Mutating a minibinder against a Hymenobacter STAS/SEC14 domain-containing protein

Target sequence: MIPTPPLPLLQLTPRPDLGILMGRWGFQPGPAQLPAAYEELARVGLREKCCFWLQDIRRRTLNDPQTTQWLLTDFFPDMAAQLGARLCVAYLVGPDLHQQIVTGPAFAPIDSYTGQPFVVGFFGDEGEAISWLTAQQEAAHP

Starting binder sequence: GSGALREARRIARRIRAALRAGSMSAEEMESVLFQIIMRIIRLARRHRRSRGEEKREIFRALLILIAIAKRLANELEDEYVAFFLERELRELLE

Structure prediction before any mutation:
């Protein structure tokens, strides 16, 4: 029997071949760990000059309301400003979380971000998430 | 802006007093640490954009907030947050 190595809280993998910054979240972080992890994501995003993010949160649950509010009002707008480009974030979610998003009123549809410095999408399928990011890349560089 | 330094001092005094009194549960420490980290992130970004006296005051505010956040992270035995704070401090001093 070979033990499974522990997953890191957040593993970041730039994919310059795809123009995407991939993040794999290994487990649900504690509240104080969330903004610290997002700051690490910001550091790598700025270093790579990448505004197309695929964040695999299939091992996570929904953020608390305070973290969600901080992301939407502070983190994502500031990140877009620092990158000098619209930030596109695709979240890859597990079936339970995907069902909560689809059936709940809490999350805005993609088109509700028109005119905002960022857009967030939620996907149950990795291929669909990548296709959406590719479409955003093409729209940004016609 | 002298507001950021004054506020950081007020926060640190309040937390030090609560820690001495033993009046914070682990859940409360986690919540307070979350709020301080969000403030550190905001101030660090403002520090990079600022100049002159504002930059110096934000620098001092960040030193205070990072120190008290490290104390909370240590109480919670949170190595991930402790590493983040050490990196923030290193970058601030560079």
């Amino acid at each position: 029997m070979i033990p499974t190595p522990p997953l890191p809280l957040l593993q970041l993998t730039p994919r310059p071949d795809l123009g995407i910054l991939m993040g794999r979240w290994g487990f649900q972080p504690g509240p104080a760990q969330l903004p610290a992890a997002y700051e690490e994501l910001a550091r790598v995003g700025l270093r790579e000059k990448c505004c197309f993010w695929l964040q695999d949160i299939r091992r996570r649950t929904l953020n608390d309301p305070q973290t969600t509010q901080w992301l939407l009002t502070d983190f994502f707008p500031d990140m877009a400003a620092q990158l000098g480009a619209r930030l596109c974030v695709a979240y890859l979610v597990g079936p339970d979380l995907h069902q909560q998003i689809v059936t709940g009123p809490a999350f805005a549809p993609i088109d509700s971000y028109t005119g905002q410095p960022f857009v967030v999408g939620f996907f149950g399928d990795e291929g669909e998430a990548i296709s959406w990011l590719t479409a955003q890349q093409e729209a940004a560089h016609p | 802006g002298s507001g950021a330094l004054r506020e950081a001092r007020r926060i640190a005094r309040r937390i030090r007093a609560a820690l001495r009194a033993g009046s914070m549960s682990a859940e409360e420490m986690e919540s307070v640490l979350f709020q301080i980290i969000m403030r550190i992130i905001r101030l660090a970004r403002r520090h990079r954009r600022s100049r002159g006296e504002e930059k110096r005051e934000i620098f001092r505010a960040l030193l205070i907030l990072i120190a008290i956040a490290k104390r909370l992270a240590n109480e919670l035995e949170d190595e991930y947050v402790a590493f983040f704070l050490e990196r923030e401090l290193r970058e601030l001093l560079e």

All structures and binding changes described here are computed predictions, not laboratory measurements.

Q: Binder R48 grazes target Q82, while the binder's loop residue D78 packs against and hydrogen-bonds to target Q33. What do R48N and D78H do together?

A: They are predicted to weaken binding greatly. N48 has no steady contact, and H78 still touches Q33 but lacks the hydrogen bond. Neighboring packing loosens too, though neither mutation can be singled out.

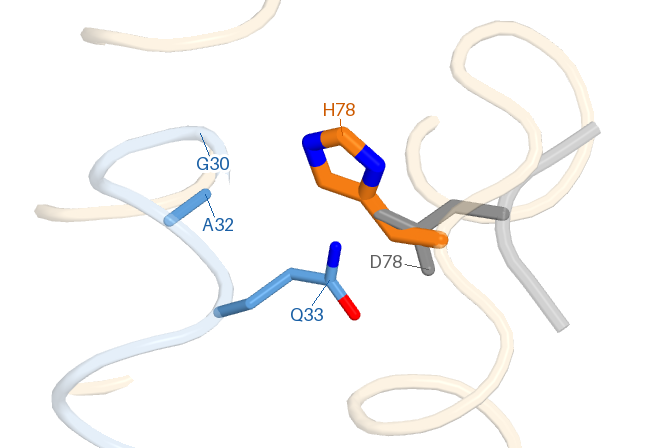
Binder D78H near target G30, A32 and Q33, with the old side chain gray, the new one orange and target residues blue. Throughout, dashed lines are the polar contacts of just the one model drawn; the description keeps to bonds found in a majority of the models.

Q: L33, on the binder's second helix, rests against target A32. What happens with L33R?

A: This design is a far poorer predicted binder. R33 still reaches A32, but binder V81 no longer does. A long, charged side chain probably disturbs the nonpolar cluster around this small alanine.

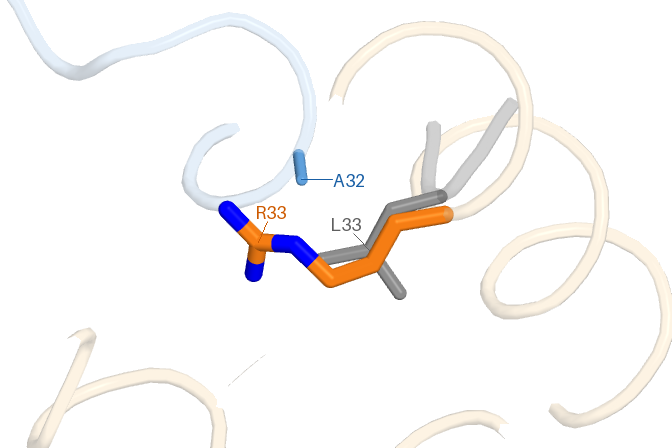
Binder L33R beside target A32.

Q: Besides L33 on target A32, the binder sets F84, from its fourth helix, against target A36 and E39. How do L33F and F84Q fare?

A: They come out far behind in the prediction. The binder cannot be placed with confidence, so new contacts are unknown. Crowding at 33 and the loss of an aromatic surface at 84 are both plausible causes.

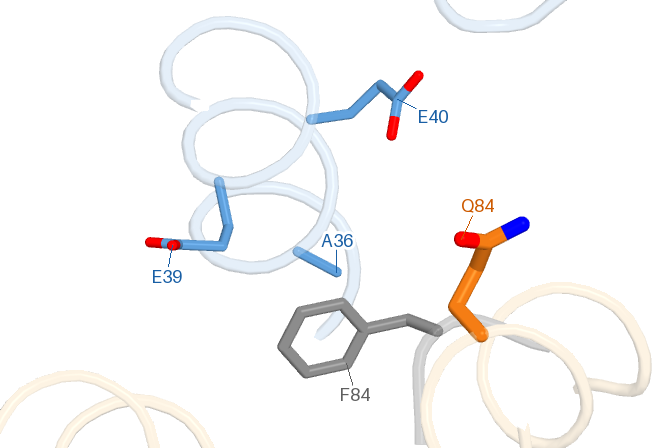
Binder F84Q, laid onto the parent's pose, with target A36, E39 and E40.

Q: Binder E30 touches target P31 and hydrogen-bonds to the backbone of A32, where L33 also packs. What about E30A with L33V?

A: Predicted binding weakens sharply. A30 only brushes A32 and cannot make the side-chain hydrogen bond. V33 keeps its contact, but binder F34 and M38 lose some packing. Shortening both residues may leave this end of the helix poorly supported.

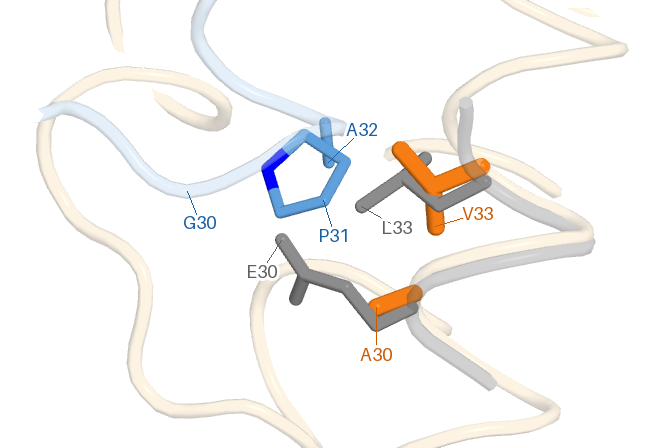
Binder E30A and L33V with target G30, P31 and A32.

Q: Binder D78 hydrogen-bonds to target Q33, and F84 covers target A36 and E39. What follows from D78S and F84L?

A: The result is a much poorer predicted binder, with no reliable placement on the target. Serine may be too short to reach Q33, and leucine may cover less than the flat ring, but the effects cannot be separated.

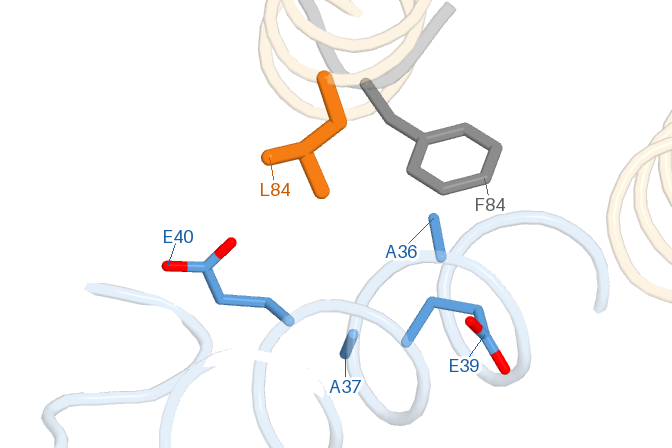
Binder F84L with target A36, A37, E39 and E40.

Q: Neither S31 nor H47, both on the binder's second helix, steadily touches the target. What do S31M and H47K change?

A: They are predicted to strengthen binding, and this design becomes the parent sequence. M31 now packs against target P31, while K47 makes no steady contact. Nonpolar contact with the proline ring is a plausible explanation, although neither mutation is tested alone.

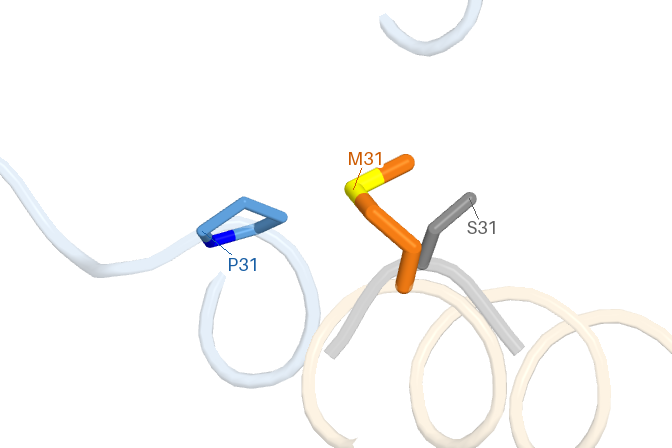
Binder S31M beside target P31.

Q: Binder L33 and V81 both touch target A32, and V81 also meets Q33. How does L33R do alongside V81S?

A: It falls far behind the parent in the prediction, and its docking is uncertain. Both mutations put polar groups in a nonpolar cluster. L33R alone already carries a large predicted penalty, so this says little about V81S.

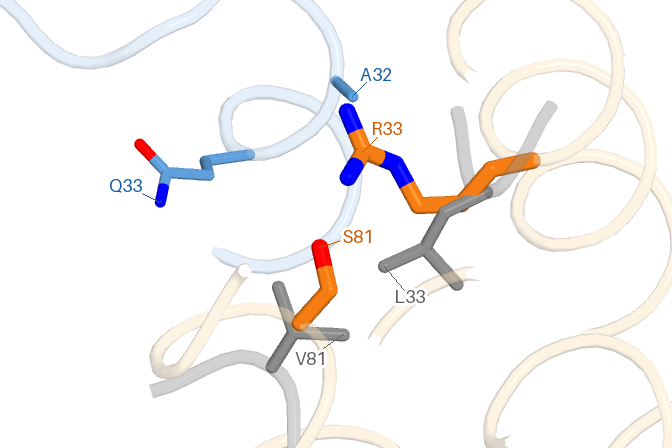
Binder V81S and L33R with target A32 and Q33.

Q: In the parent, binder R48 forms a salt bridge with target D78 and a hydrogen bond with Q82. What does R48Q do?

A: Predicted binding is about unchanged, and the parent stays. Q48 keeps neither interaction, which suggests they contribute little, as is common for polar contacts exposed to water.

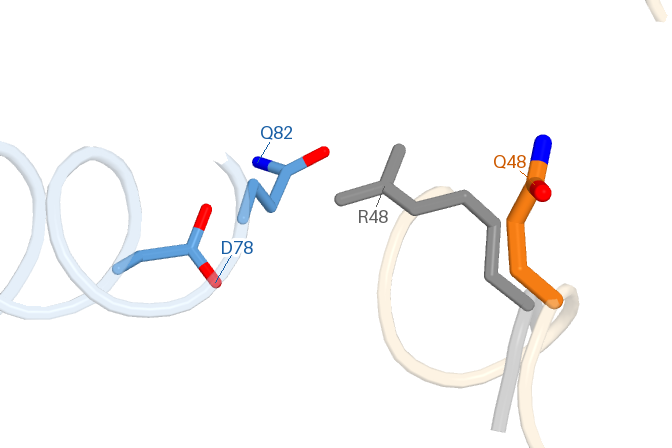
Binder R48Q with target D78 and Q82.

Q: Binder E30 lies against target P31 and bonds to the A32 backbone, while binder F83 has no steady partner. What comes of E30D and F83R?

A: The design comes out level in the prediction and is not kept. D30 preserves both contacts, and R83 gains none. The shorter acid apparently can do the same job.

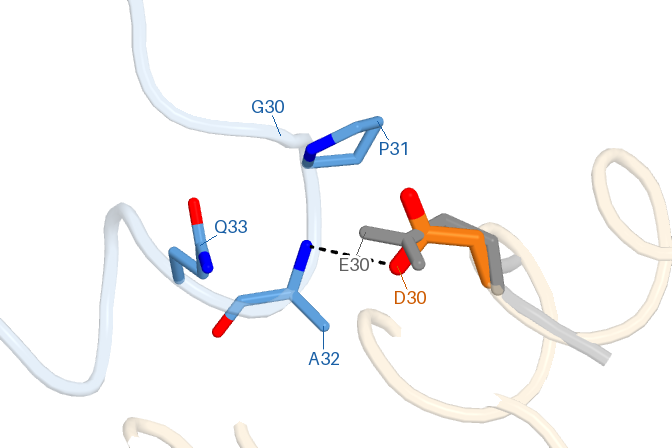
Binder E30D with target G30, P31, A32 and Q33.

Q: Binder I37 packs against target A32 and P35, and V81 against A32 and Q33. What is the effect of I37Y with V81S?

A: The pair is predicted to weaken binding substantially. Y37 shifts to P35 and A36, and S81 trades its packing for a hydrogen bond to the A32 backbone. Binder E30 loses its own bond there, while M31 and F34 leave P31. The reshaped cluster probably fits less well.

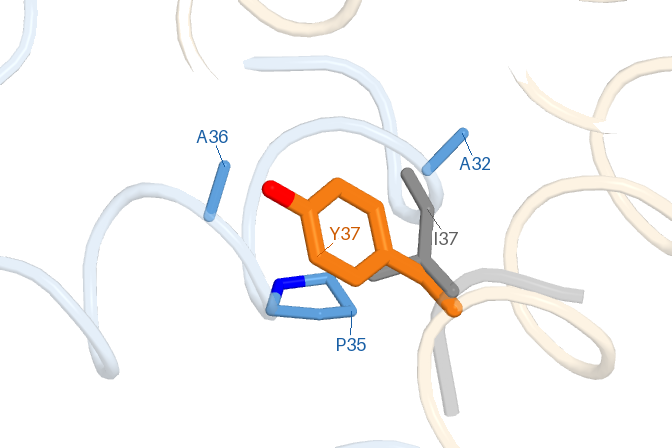
Binder I37Y with target A32, P35 and A36.

Q: Binder R45 forms salt bridges with target E39 and D78, and E30 contacts P31 and the A32 backbone. What if R45M accompanies E30D?

A: This is a better predicted binder and becomes the parent sequence. M45 packs against target D78 without either salt bridge, and D30 touches P31 without the hydrogen bond. E30D made little difference alongside F83R, which hints at R45M without isolating it. The contacts do not explain the gain.

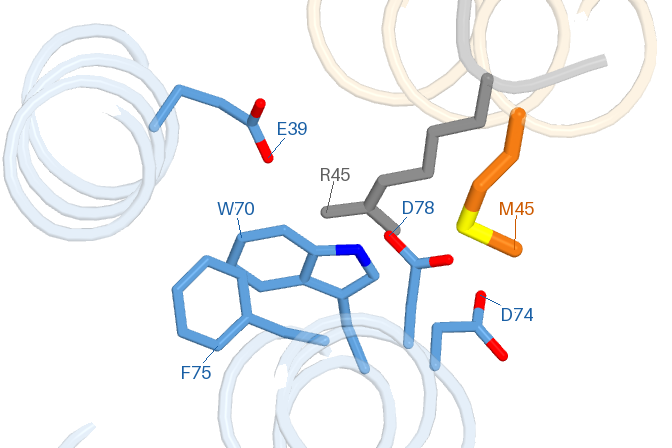
Binder R45M with target E39, W70, D74, F75 and D78.

Q: Binder R42 pairs with target D74, and V81 sits against A32 and Q33. Where do R42E and V81I lead?

A: The design ends up far behind in the prediction. The binder docks differently, with E42 against target Y113 and I81 against P65. Repulsion from D74 could disfavor the original pose, though the extra bulk at 81 may also matter.

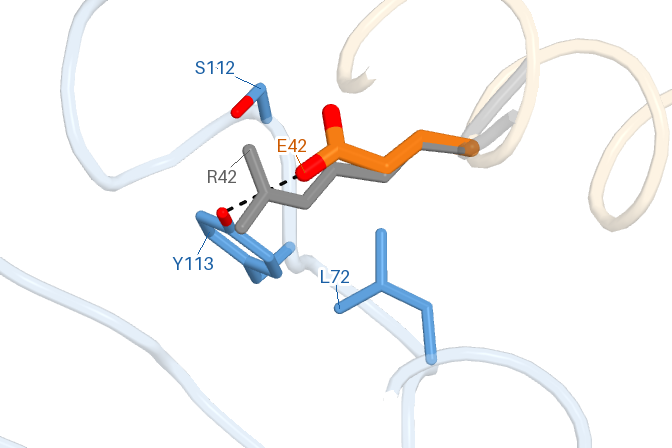
Binder R42E with target L72, S112 and Y113, the parent laid onto this design's pose.

Q: Binder I41 packs against target P35, E39 and W70, and R48 pairs with target D78. How do I41D and R48A perform?

A: They make a far poorer predicted binder. D41 brings a negative charge close to E39, A48 has no steady contact, and binder I37 and M38 lose some packing. Since R48Q shed its contacts at little cost, the acid in a nonpolar site is the likelier cause.

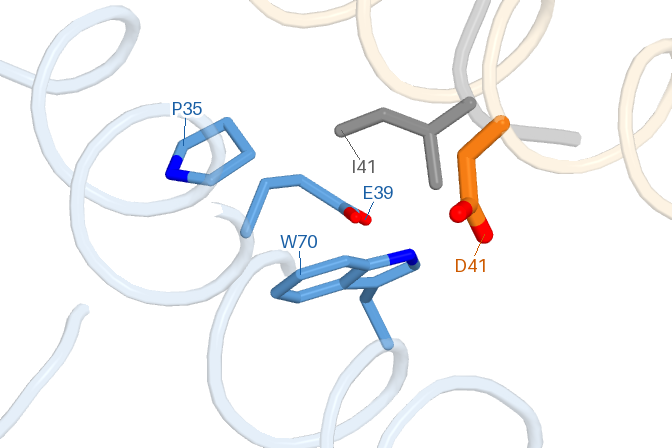
Binder I41D with target P35, E39 and W70.

Q: Binder F34, on the second helix, touches target P31, A32, P35 and Q66. What does F34A do?

A: It is predicted to strengthen binding and is carried into the parent sequence. A34 keeps P31 and A32, binder M38 reaches Q66, and D30 hydrogen-bonds to the A32 backbone again. Binder R48 swaps target D78 for Q82. Removing the bulky ring probably lets the helix settle more comfortably.

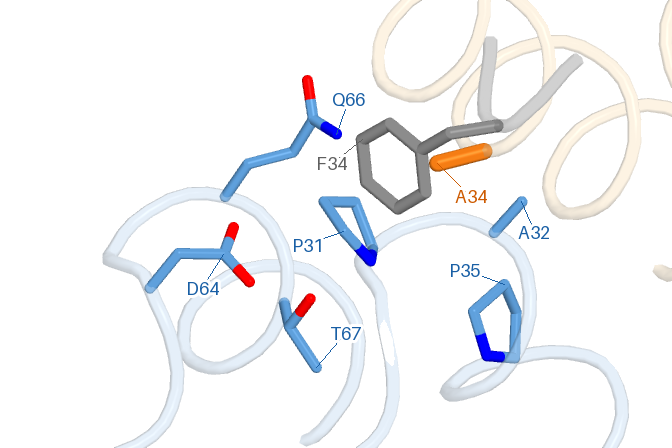
Binder F34A with target P31, A32, P35, D64, Q66 and T67.

Q: Binder A34 contacts target P31 and A32, and V81 contacts A32 and Q33. What happens with A34V and V81S?

A: Predicted binding drops steeply. V34 additionally reaches P35, but S81 only skims its partners, D30 loses its hydrogen bond, and M31 leaves P31. Renewed bulk at 34, lost packing at 81, or both could be responsible.

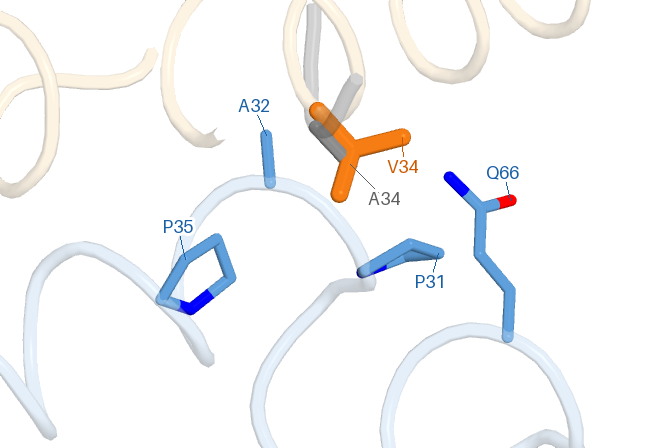
Binder A34V with target P31, A32, P35 and Q66.

Q: E88, on the binder's fourth helix, lies near the like-charged target E39 and forms a salt bridge with R43. What does E88K bring?

A: It ties with the parent in the prediction and is not adopted. K88 pairs with E39 instead. With an acid and a base both nearby, reversing the charge probably just exchanges partners.

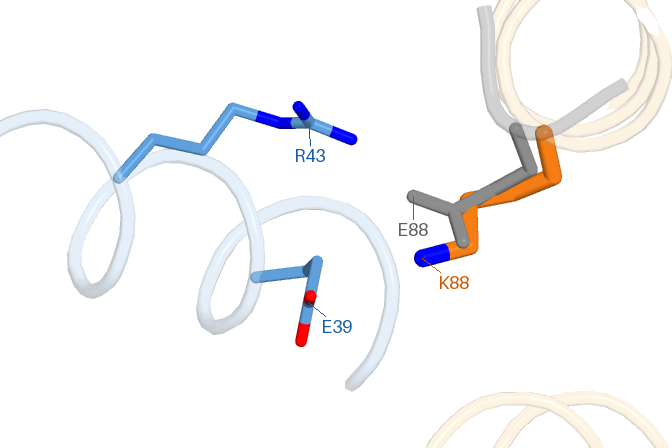
Binder E88K with target E39 and R43.

Q: Binder M31 rests on target P31, and M38 on P35, Q66 and W70. How do M31F and M38R compare?

A: Predicted binding hardly changes, so the parent remains. F31 moves to Q66, and binder Q35 loses its hydrogen bond there. R38 still packs against P35 and W70, its long hydrocarbon stem perhaps standing in for methionine.

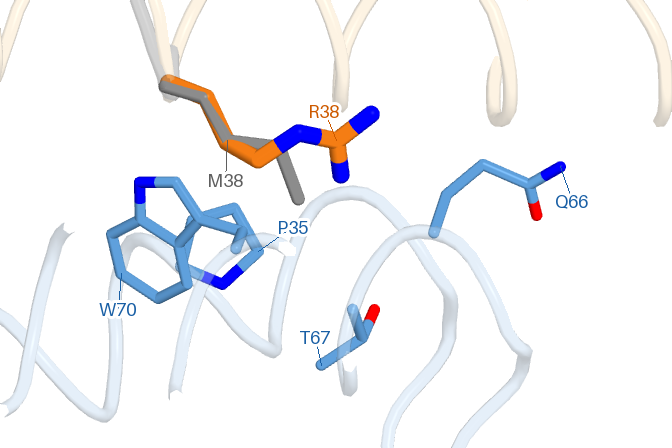
Binder M38R with target P35, Q66, T67 and W70.

Q: Binder E88 and E91 both form salt bridges with target R43. What results from E88H and E91V?

A: The design is about even in the prediction and is not retained. H88 packs against R43, and V91 has no steady contact. These salt bridges seem dispensable, though removing E88's repulsion with target E39 may offset their loss.

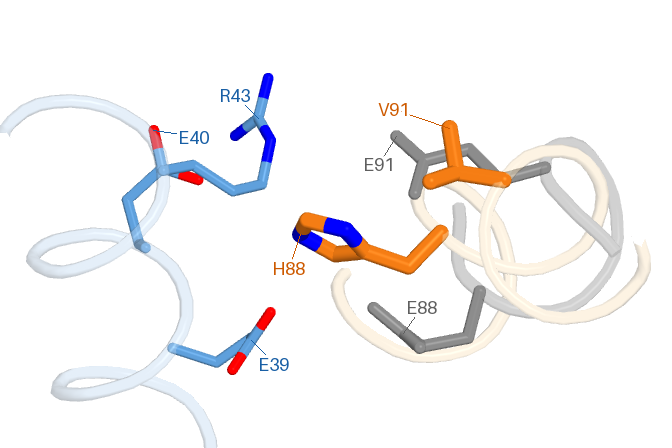
Binder E88H and E91V with target E39, E40 and R43.

The best design carries E30D, S31M, F34A, R45M and H47K. It is a far better predicted binder than the start, with a confidently modelled interface.

Final binder sequence: GSGALREARRIARRIRAALRAGSMSAEEMDMVLAQIIMRIIRLAMRKRRSRGEEKREIFRALLILIAIAKRLANELEDEYVAFFLERELRELLE

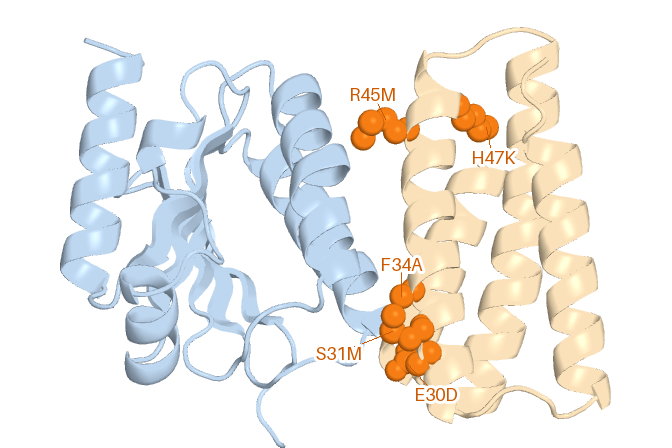
The final complex, with the target pale blue, the binder pale orange and side chains differing from the start as orange spheres.

The predictions favor a close, largely nonpolar fit along target P31, A32, P35, A36 and W70. On the binder, that means L33, I37, I41, V81 and F84, with a small residue at 34 and methionines at 31 and 45. The evidence is most direct for leucine over arginine at 33 and alanine over phenylalanine at 34; the other preferences come from paired mutations.

Around this patch, the favored designs keep an acid at binder 30 for the target's A32 backbone, aspartate at binder 78 for target Q33, and arginine at 42 for target D74. Binder positions 48, 88 and 91 tolerate the substitutions tried, as does 38 in its one paired test, and more salt bridges do not necessarily improve predicted binding. The predictions argue against charge at 33, and more tentatively against acids at 41 or 42, serine at 81, replacing the ring at 84, and extra bulk around target A32.